Designing a nanobody against a DUF3303 domain-containing protein

The target is a small protein containing DUF3303, a domain of unknown function. The site is a largely helical surface, edged by loops and a short stretch of strand, where hydrophobic side chains lie among charged ones, mostly acidic. Every structure and outcome here is a computed prediction, with no measured affinity behind it.

Target sequence: MPKFLLKWKVNPQMMPTNPEECMKLLQSMNEEAKSLLDSGLILDWGEYCDGSGGYTTCEGDDITELHASLIKWWPYVEFDAKPVLTIDQVIRSTGAVAEMKSK

Starting nanobody: QVQLVEYGGGSVQAGGYLRLSCVASGSTNRIYEMGWYRQAPGKERELVASITVGGITNYADSVKGRFTISRDNAKNTVYLQMNSLKPEDTAVYYCAADLFFEPIRYYWGQGTQVTVSS

Co-folded model of the target and the binder:
């Protein structure tokens, strides 16, 4: 199953202007992220130490479903999404190329 | 695949209450959001309430303050507590679920009838 690195960033201009509402929303998002991580629906999660954004990793087969999932958050949360390889996948692909070139 | 089975539909008088439940079975390990939709005769299916694995809820304006959605993740079950029922709440209520990162593909139950008499 393809793995993705998702770098996320909350758009502060689109957050509620009331500070109490804004903090409640952020706390809800943090509880959601914790539940996703604890359940194994996402593989990893981190926030940059300056609070400017973060990352998560997940798996998915259907790129259209992935796109739909990410744009549900637009414009409140912006994503940079990249498919990534595991170290074993990299070893397999580079090994195959090396074998082809040895002839 | 996910299968959803609704329980708890029936007939009540206006001002009464009902509690619906929906049990998910099958490949439930990727279920992210569960919820309830309803469809009255001649109308389009509409969202009533939904809840994510982390407990984020969404309610239709017409049911806010009267209906409460809750979820037991260990049992793959979602509940809808329906208070202060009105004749306008009469509909077939459908349980629905999506898988994580698959919001377009929904799984649906067969529906349960709720009838509210004046």
């Amino acid at each position: 199953m393809p793995k993705f690195l998702l770098k996320w960033k909350v758009n502060p201009q689109m957050m509620p202007t009331n500070p109490e509402e804004c903090m409640k929303l952020l706390q809800s998002m943090n509880e959601e992220a914790k539940s996703l991580l604890d359940s194994g629906l996402i593989l990893d999660w981190g926030e940059y130490c300056d609070g400017s954004g973060g990352y998560t990793t997940c798996e998915g087969d259907d790129i259209t479903e992935l796109h739909a999932s990410l744009i549900k958050w637009w414009p409140y949360v912006e994503f940079d999404a990249k498919p990534v390889l595991t170290i074993d996948q990299v070893i397999r692909s580079t090994g195959a190329v090396a074998e082809m070139k040895s002839k | 695949q996910v299968q959803l089975v609704e329980y708890g539909g029936g007939s009540v008088q206006a001002g009464g209450y009902l509690r619906l439940s929906c049990v998910a079975s099958g490949s439930t390990n990727r279920i992210y959001e569960m919820g309830w939709y309803r469809q009255a005769p001649g109308k389009e299916r509409e969202l009533v309430a939904s809840i994510t694995v982390g407990g984020i809820t969404n309610y239709a304006d017409s049911v806010k303050g009267r209906f409460t959605i809750s979820r037991d993740n260990a049992k793959n079950t979602v509940y809808l507590q329906m208070n202060s029922l009105k004749p306008e709440d009469t509909a077939v209520y459908y349980c629905a679920a999506d898988l994580f990162f698959e919001p377009i593909r929904y799984y649906w139950g067969q529906g349960t009838q709720v009838t509210v008499s004046s």

Residues are numbered sequentially along each chain, without an antibody numbering scheme. In the starting model, the binder's Y32 (CDR1) and its T52 and G54 (CDR2) hydrogen-bond to target E32. From CDR3, F100 rests on the target's L36, L41 and I42, while the next few residues lie along the helix carrying target E65. Each step mutates the binder and is compared with the current lead, initially this starting design.

1. Q: Can I order V53I/D98E/E102K/I104M without worrying about losing binding? A: Going by the prediction, yes: binding should improve. In CDR2, I53 keeps valine's contact with target L36 and adds S35. In CDR3, D98 had no steady partner, but the longer E98 forms a salt bridge with target K72. E102 sat against target E65, like charge beside like; K102 keeps that contact and pairs with target D61. M104 retains the backbone hydrogen bond to target E65 and the contact with A68, and also reaches T64. Binder F101 loses touch with target L6, and binder R105 loses its backbone bond to E65. Better charge matching plausibly outweighs these losses, though no mutation can be credited individually. All four carry forward as the current lead.

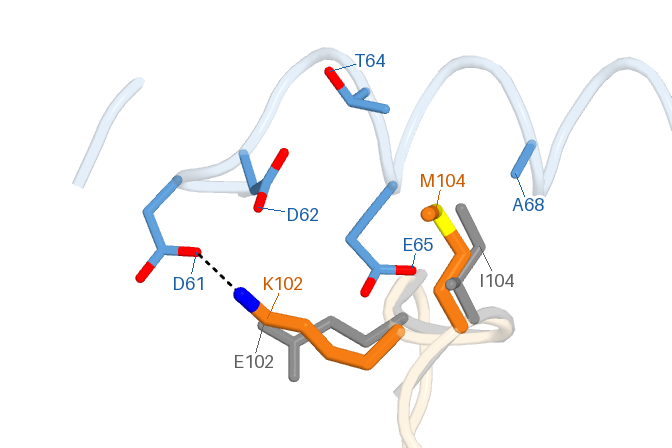
I104M and E102K near target D61, T64, E65 and A68, with old side chains in gray, new ones in orange and target residues in blue. Here and below, any dashes link polar atoms that lie close in one sampled model; only those that persist from model to model count as bonds in the text.

2. Q: Is the Y32W/G54R/E98D/F101R variant worse at binding than the current lead? A: Yes, it is predicted to be far worse. The model cannot place it reliably, so its new contacts are unknown. The mutations alter two partners of target E32, shorten the acid that reaches target K72, and put a charge where binder F101 met the target's hydrophobic C58 and L66. Any of these could be responsible.

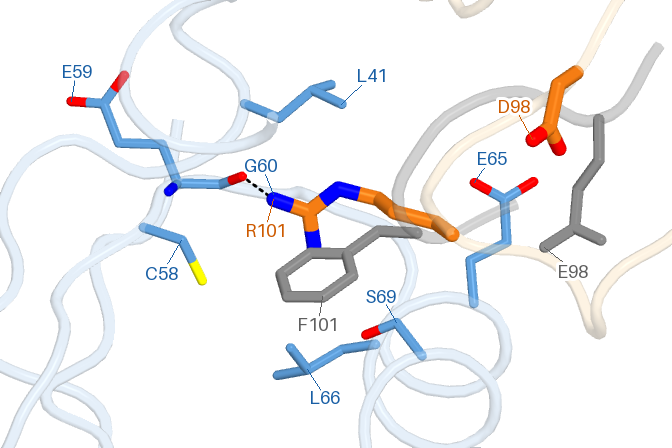
F101R and E98D, shown with target L41, C58, E65, L66 and S69.

3. Q: Does G55L/F100Y do anything to binding at all? A: Yes, it sharply weakens predicted binding, and no dependable complex emerges. Binder G55 only grazed target E32, but leucine could restrict the CDR2 backbone. Tyrosine brings a hydroxyl to where binder F100 met the target's greasy L36, L41 and I42. This step cannot separate the two effects.

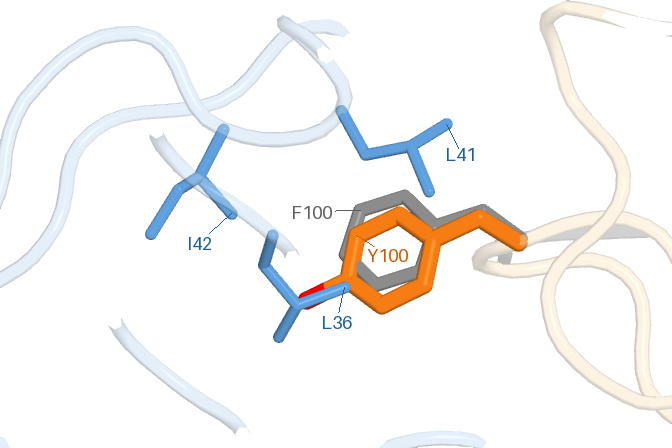
F100Y beside target L36, L41 and I42.

4. Q: Briefly: G54L/F100W/F101L/P103Y and binding? A: Predicted binding is badly impaired, with no trustworthy placement on the target. The binder's G54, which bonded to target E32, gains a side chain, and both CDR3 phenylalanines change size. P103, which lay against target E65, A68 and S69, gives up its rigid ring. With so much altered, the cause stays open.

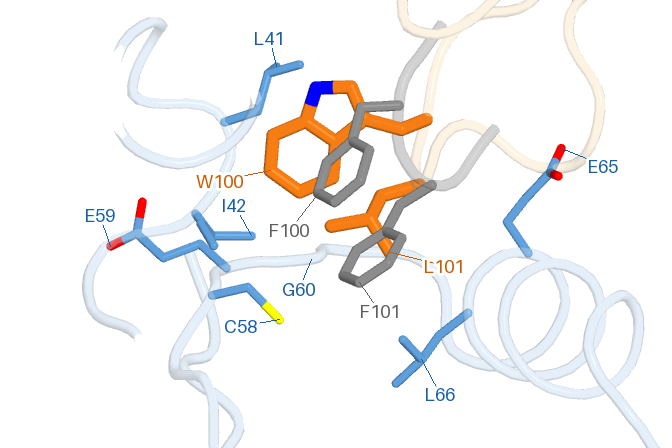
F100W and F101L, laid onto the earlier design's pose, near target L41, I42, C58 and L66.

5. Q: Could you tell me whether Y32K/G54K loses or gains affinity relative to the current lead? A: It loses a great deal of predicted affinity, and its position becomes uncertain. Lysines near the acidic target E32 look attractive on paper. However, the binder's Y32 and G54 already hydrogen-bonded to it, and the tyrosine also covered target L36. Opposite charge apparently cannot replace that fit.

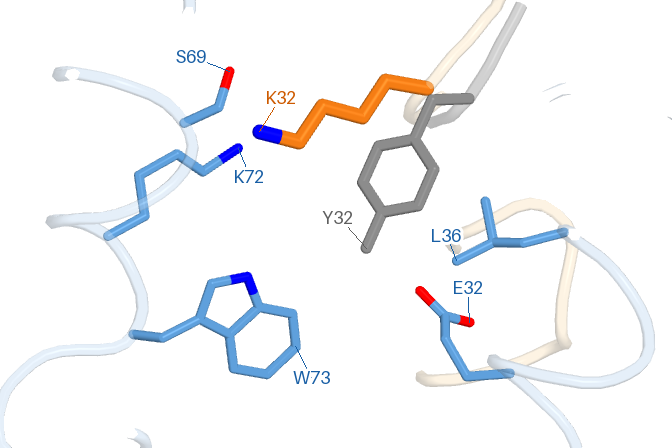
Y32K, laid onto the earlier design's pose, with target E32, L36, K72 and W73.

6. Q: Is Y32R likely to be harmful to binding? A: Yes, the prediction is that it is very harmful. This CDR1 mutation alone leaves the model unable to settle on a complex. Tyrosine offered a hydrogen bond to target E32 and a flat ring against L36. Arginine can donate hydrogen bonds too, but it is flexible and charged, and probably a poor substitute for the ring.

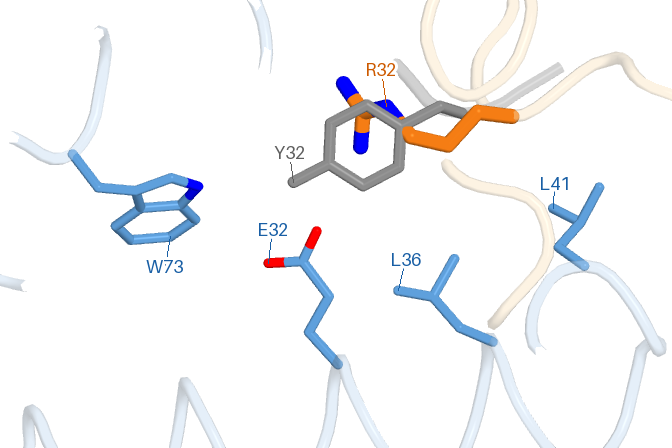
Y32R among target E32, L36, L41 and W73.

7. Q: Can I order R30I/I53H/F101H/M104N and expect to keep binding? A: No, predicted binding drops steeply, and the docking is unreliable. Binder R30 in CDR1 had leaned on target L41. The other mutations put polar groups where the binder's I53 met target L36, F101 met C58 and L66, and M104 met T64 and A68. Losing so much hydrophobic surface is a plausible explanation.

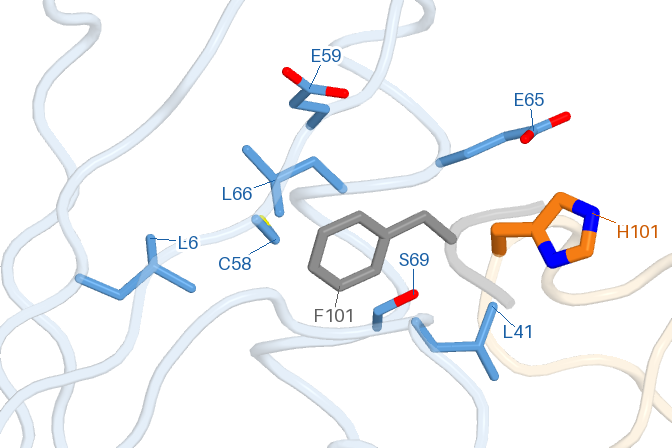
F101H with target L6, C58, L66 and S69.

8. Q: Is R30G/I53Y/F100D/R105E a worse binder than the current lead? A: Yes, much worse in the prediction, with no credible binding arrangement. Binder R30 loses the side chain that touched target L41, and I53 grows bulkier beside L36. Aspartate replaces the ring on the target's L36, L41 and I42, while binder R105, which only brushed target E65, turns acidic. A charge on the hydrophobic patch is a natural suspect, but it is not tested alone.

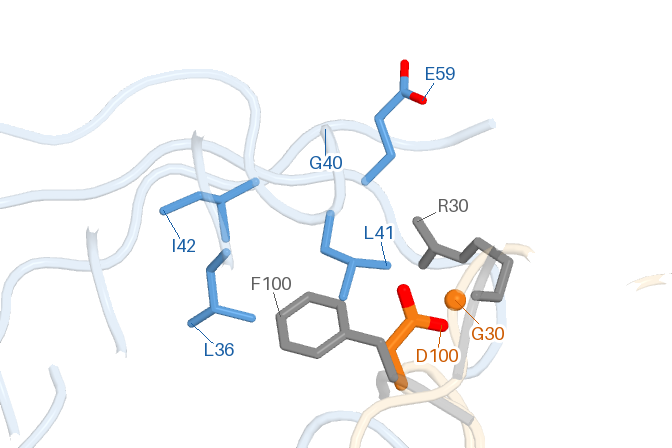
F100D and R30G, laid onto the earlier design's pose, near target L36, L41 and I42.

9. Q: Does Y32Q/G55A/E98D/K102R make any difference to binding? A: Yes, it greatly weakens predicted binding, leaving no convincing complex. E98D and K102R preserve charge but change the reach or shape of the salt bridge partners for target K72 and D61. G55A adds a methyl group near target E32, and Y32Q removes the ring from target L36. That last change echoes step 6, so the charged pair need not be to blame.

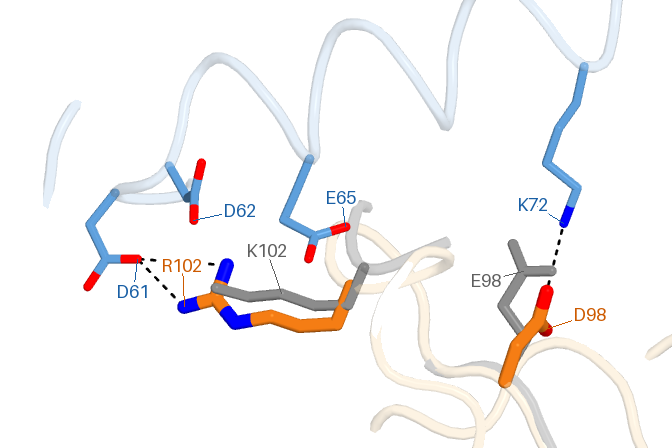
K102R and E98D with target D61, D62, E65 and K72.

10. Q: In short: G54R and binding? A: It severely impairs predicted binding, and the model finds no reliable fit. Binder G54 hydrogen-bonded to target E32 through its backbone, which suggests that CDR2 sits too close to the helix for a long side chain, whatever its charge. Mutating this glycine may have been enough to sink the variants in steps 2, 4 and 5.

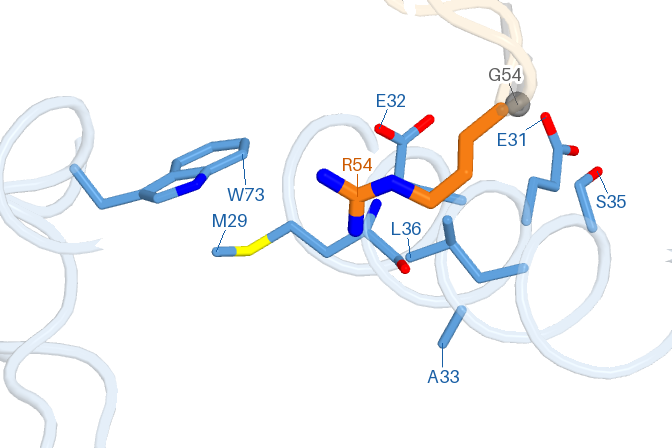
G54R, laid onto the earlier design's pose, near target E31, E32, S35 and L36.

11. Q: I'd be grateful to know: does F101L lose or gain affinity relative to the current lead? A: It gains predicted affinity. In CDR3, leucine keeps phenylalanine's contacts with target C58 and L66 and lets go of S69. The contacts alone don't explain the gain, though a smaller hydrophobic side chain may sit more comfortably here. The same mutation appeared in step 4, where its companions presumably caused the trouble. F101L joins the current lead.

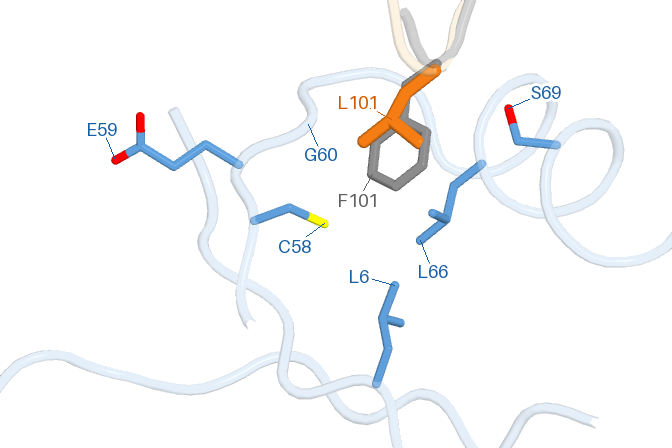
F101L beside target L6, C58, L66 and S69.

12. Q: Is Y32W/L101P likely to harm binding? A: Yes, it is predicted to bind worse. Binder W32 still hydrogen-bonds to target E32, but leaves L36 for K72 and W73. P101 only skims the surface around target E59, G60 and L66, giving up leucine's snug contact with C58 and L66. Elsewhere, binder E33 pairs with target K72, binder I56 meets target S28, and binder F100 reaches target C58. These additions apparently do not repay the lost hydrophobic contacts, though either mutation could carry the cost.

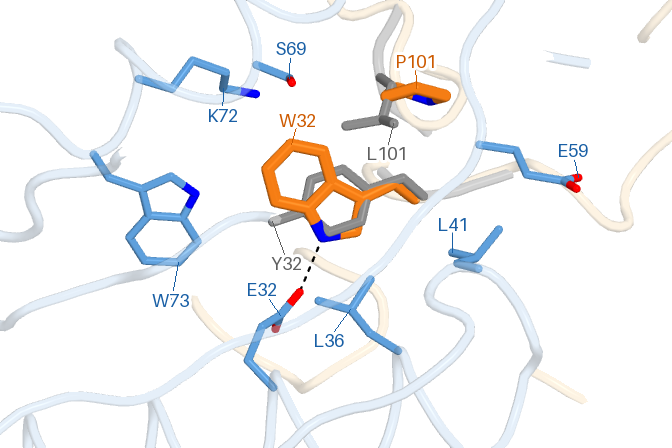
Y32W and L101P with target E32, L36, E59, K72 and W73.

13. Q: Could I order R30Y/Y32F/G55Q/L101E without fear of losing binding? A: No, binding is expected to fall a long way, and the complex cannot be modelled with confidence. Y32F removes the hydroxyl available to target E32, and L101E sets an acid against the target's C58 and L66, close to its acidic E59 and E65. R30Y and G55Q also change the binder's surface near target L41 and E32, so the blame cannot be assigned.

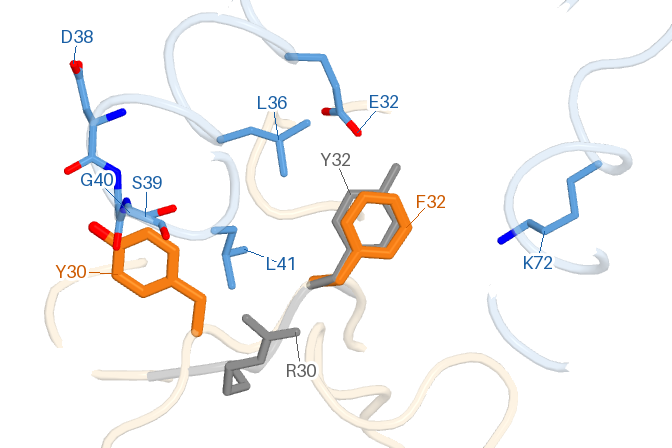
R30Y and Y32F, laid onto the earlier design's pose, near target E32, L36 and L41.

14. Q: Is the N29S variant worse at binding than the current lead? A: No, they are predicted to be comparable. Asparagine and serine at this CDR1 position both make only glancing contact with target L41, which fits a place on the rim. Binder T52 loses some close contact with target E32 but keeps its hydrogen bond. The current lead is unchanged.

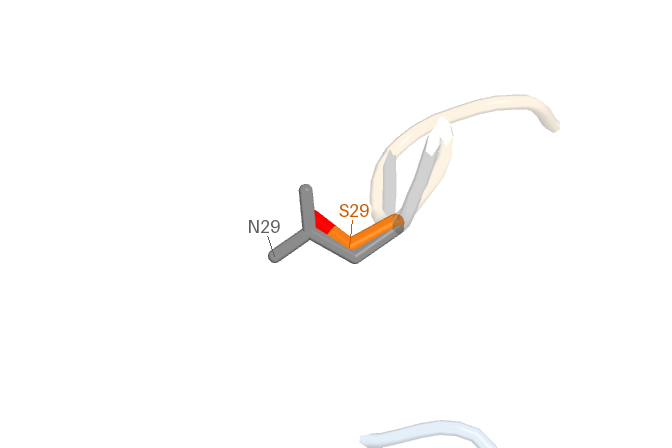
N29S, with no target residue close enough to be drawn.

15. Q: Does N29S/Y106L do anything to binding? A: Yes, it strengthens predicted binding. Binder S29 again only brushes target L41, and neither tyrosine nor leucine at CDR3 position 106 holds a steady contact with the target. Since N29S alone was neutral, the gain points to Y106L or to the pairing. The contacts don't explain it, although an effect on loop shape is possible. Both mutations enter the current lead.

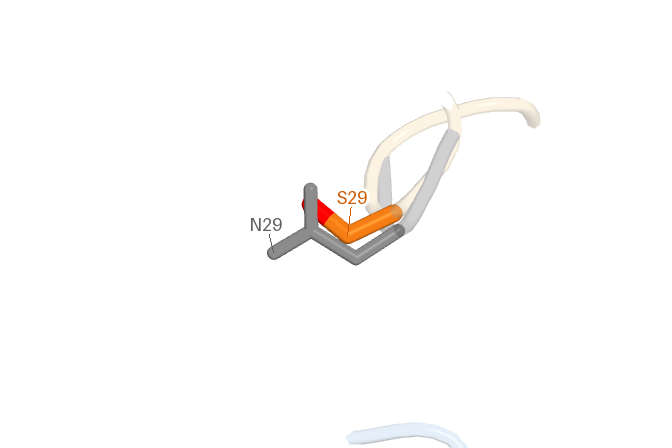
The N29S mutation of this pair, with no target residue near enough to be drawn.

16. Q: Briefly: what does G54L mean for binding? A: It greatly impairs predicted binding. Binder L54 touches target E31, E32 and S35, but glycine's backbone hydrogen bond to E32 disappears. The binder's T52 also loses its hydrogen bond and close contact with E32, and I56 loses touch with it too. The side chain seems to pry CDR2 away from that glutamate. With arginine faring badly as well, the likely problem is bulk.

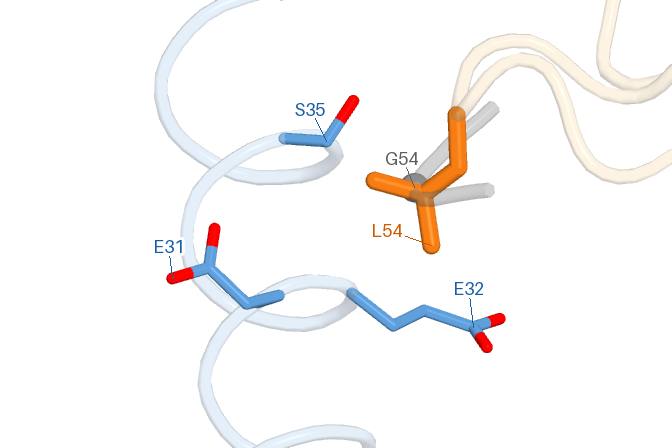
G54L against target E31, E32 and S35.

The best design overall comes from step 15 and carries N29S/V53I/D98E/F101L/E102K/I104M/Y106L. It is predicted to bind far better than the starting nanobody, with a confidently modelled interface.

Final nanobody: QVQLVEYGGGSVQAGGYLRLSCVASGSTSRIYEMGWYRQAPGKERELVASITIGGITNYADSVKGRFTISRDNAKNTVYLQMNSLKPEDTAVYYCAAELFLKPMRLYWGQGTQVTVSS

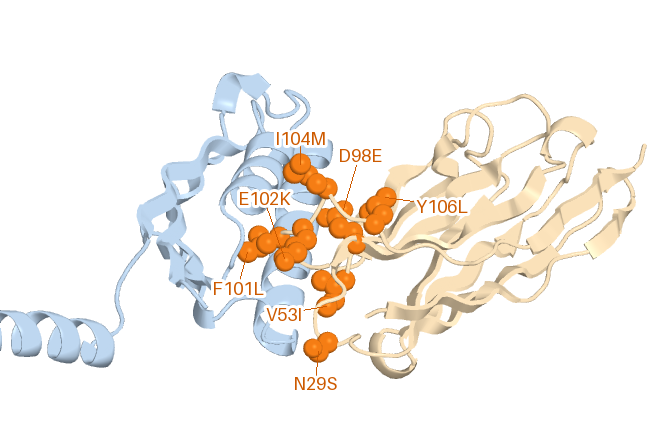
The whole final complex, with the target in pale blue, the binder in pale orange and side chains that differ from the start as orange spheres.

So what does this target want? Around its E32, the predictions favor closely fitted hydrogen bonds from the binder's Y32, T52 and the backbone of G54, with I56 alongside. Tyrosine suits binder position 32, where it also covers target L36, and glycine suits 54. Every variant changing either one fared worse, including those offering a positive charge.

On the hydrophobic patches, the predictions favor nonpolar side chains: binder I53 against target L36, F100 on L36, L41 and I42, and leucine over phenylalanine at 101 against C58 and L66. Along the target's E65 helix, the favored design uses P103 and M104, flanked by salt bridges from binder E98 to target K72 and from binder K102 to target D61. Binder R30 leans on target L41, position 29 tolerates serine, and leucine at 106 may help indirectly.

The clearest things to avoid, by these predictions, are bulk at binder position 54 and arginine at 32. Polar or charged replacements at 100 and 101 also look unpromising, though they were only tried alongside other mutations.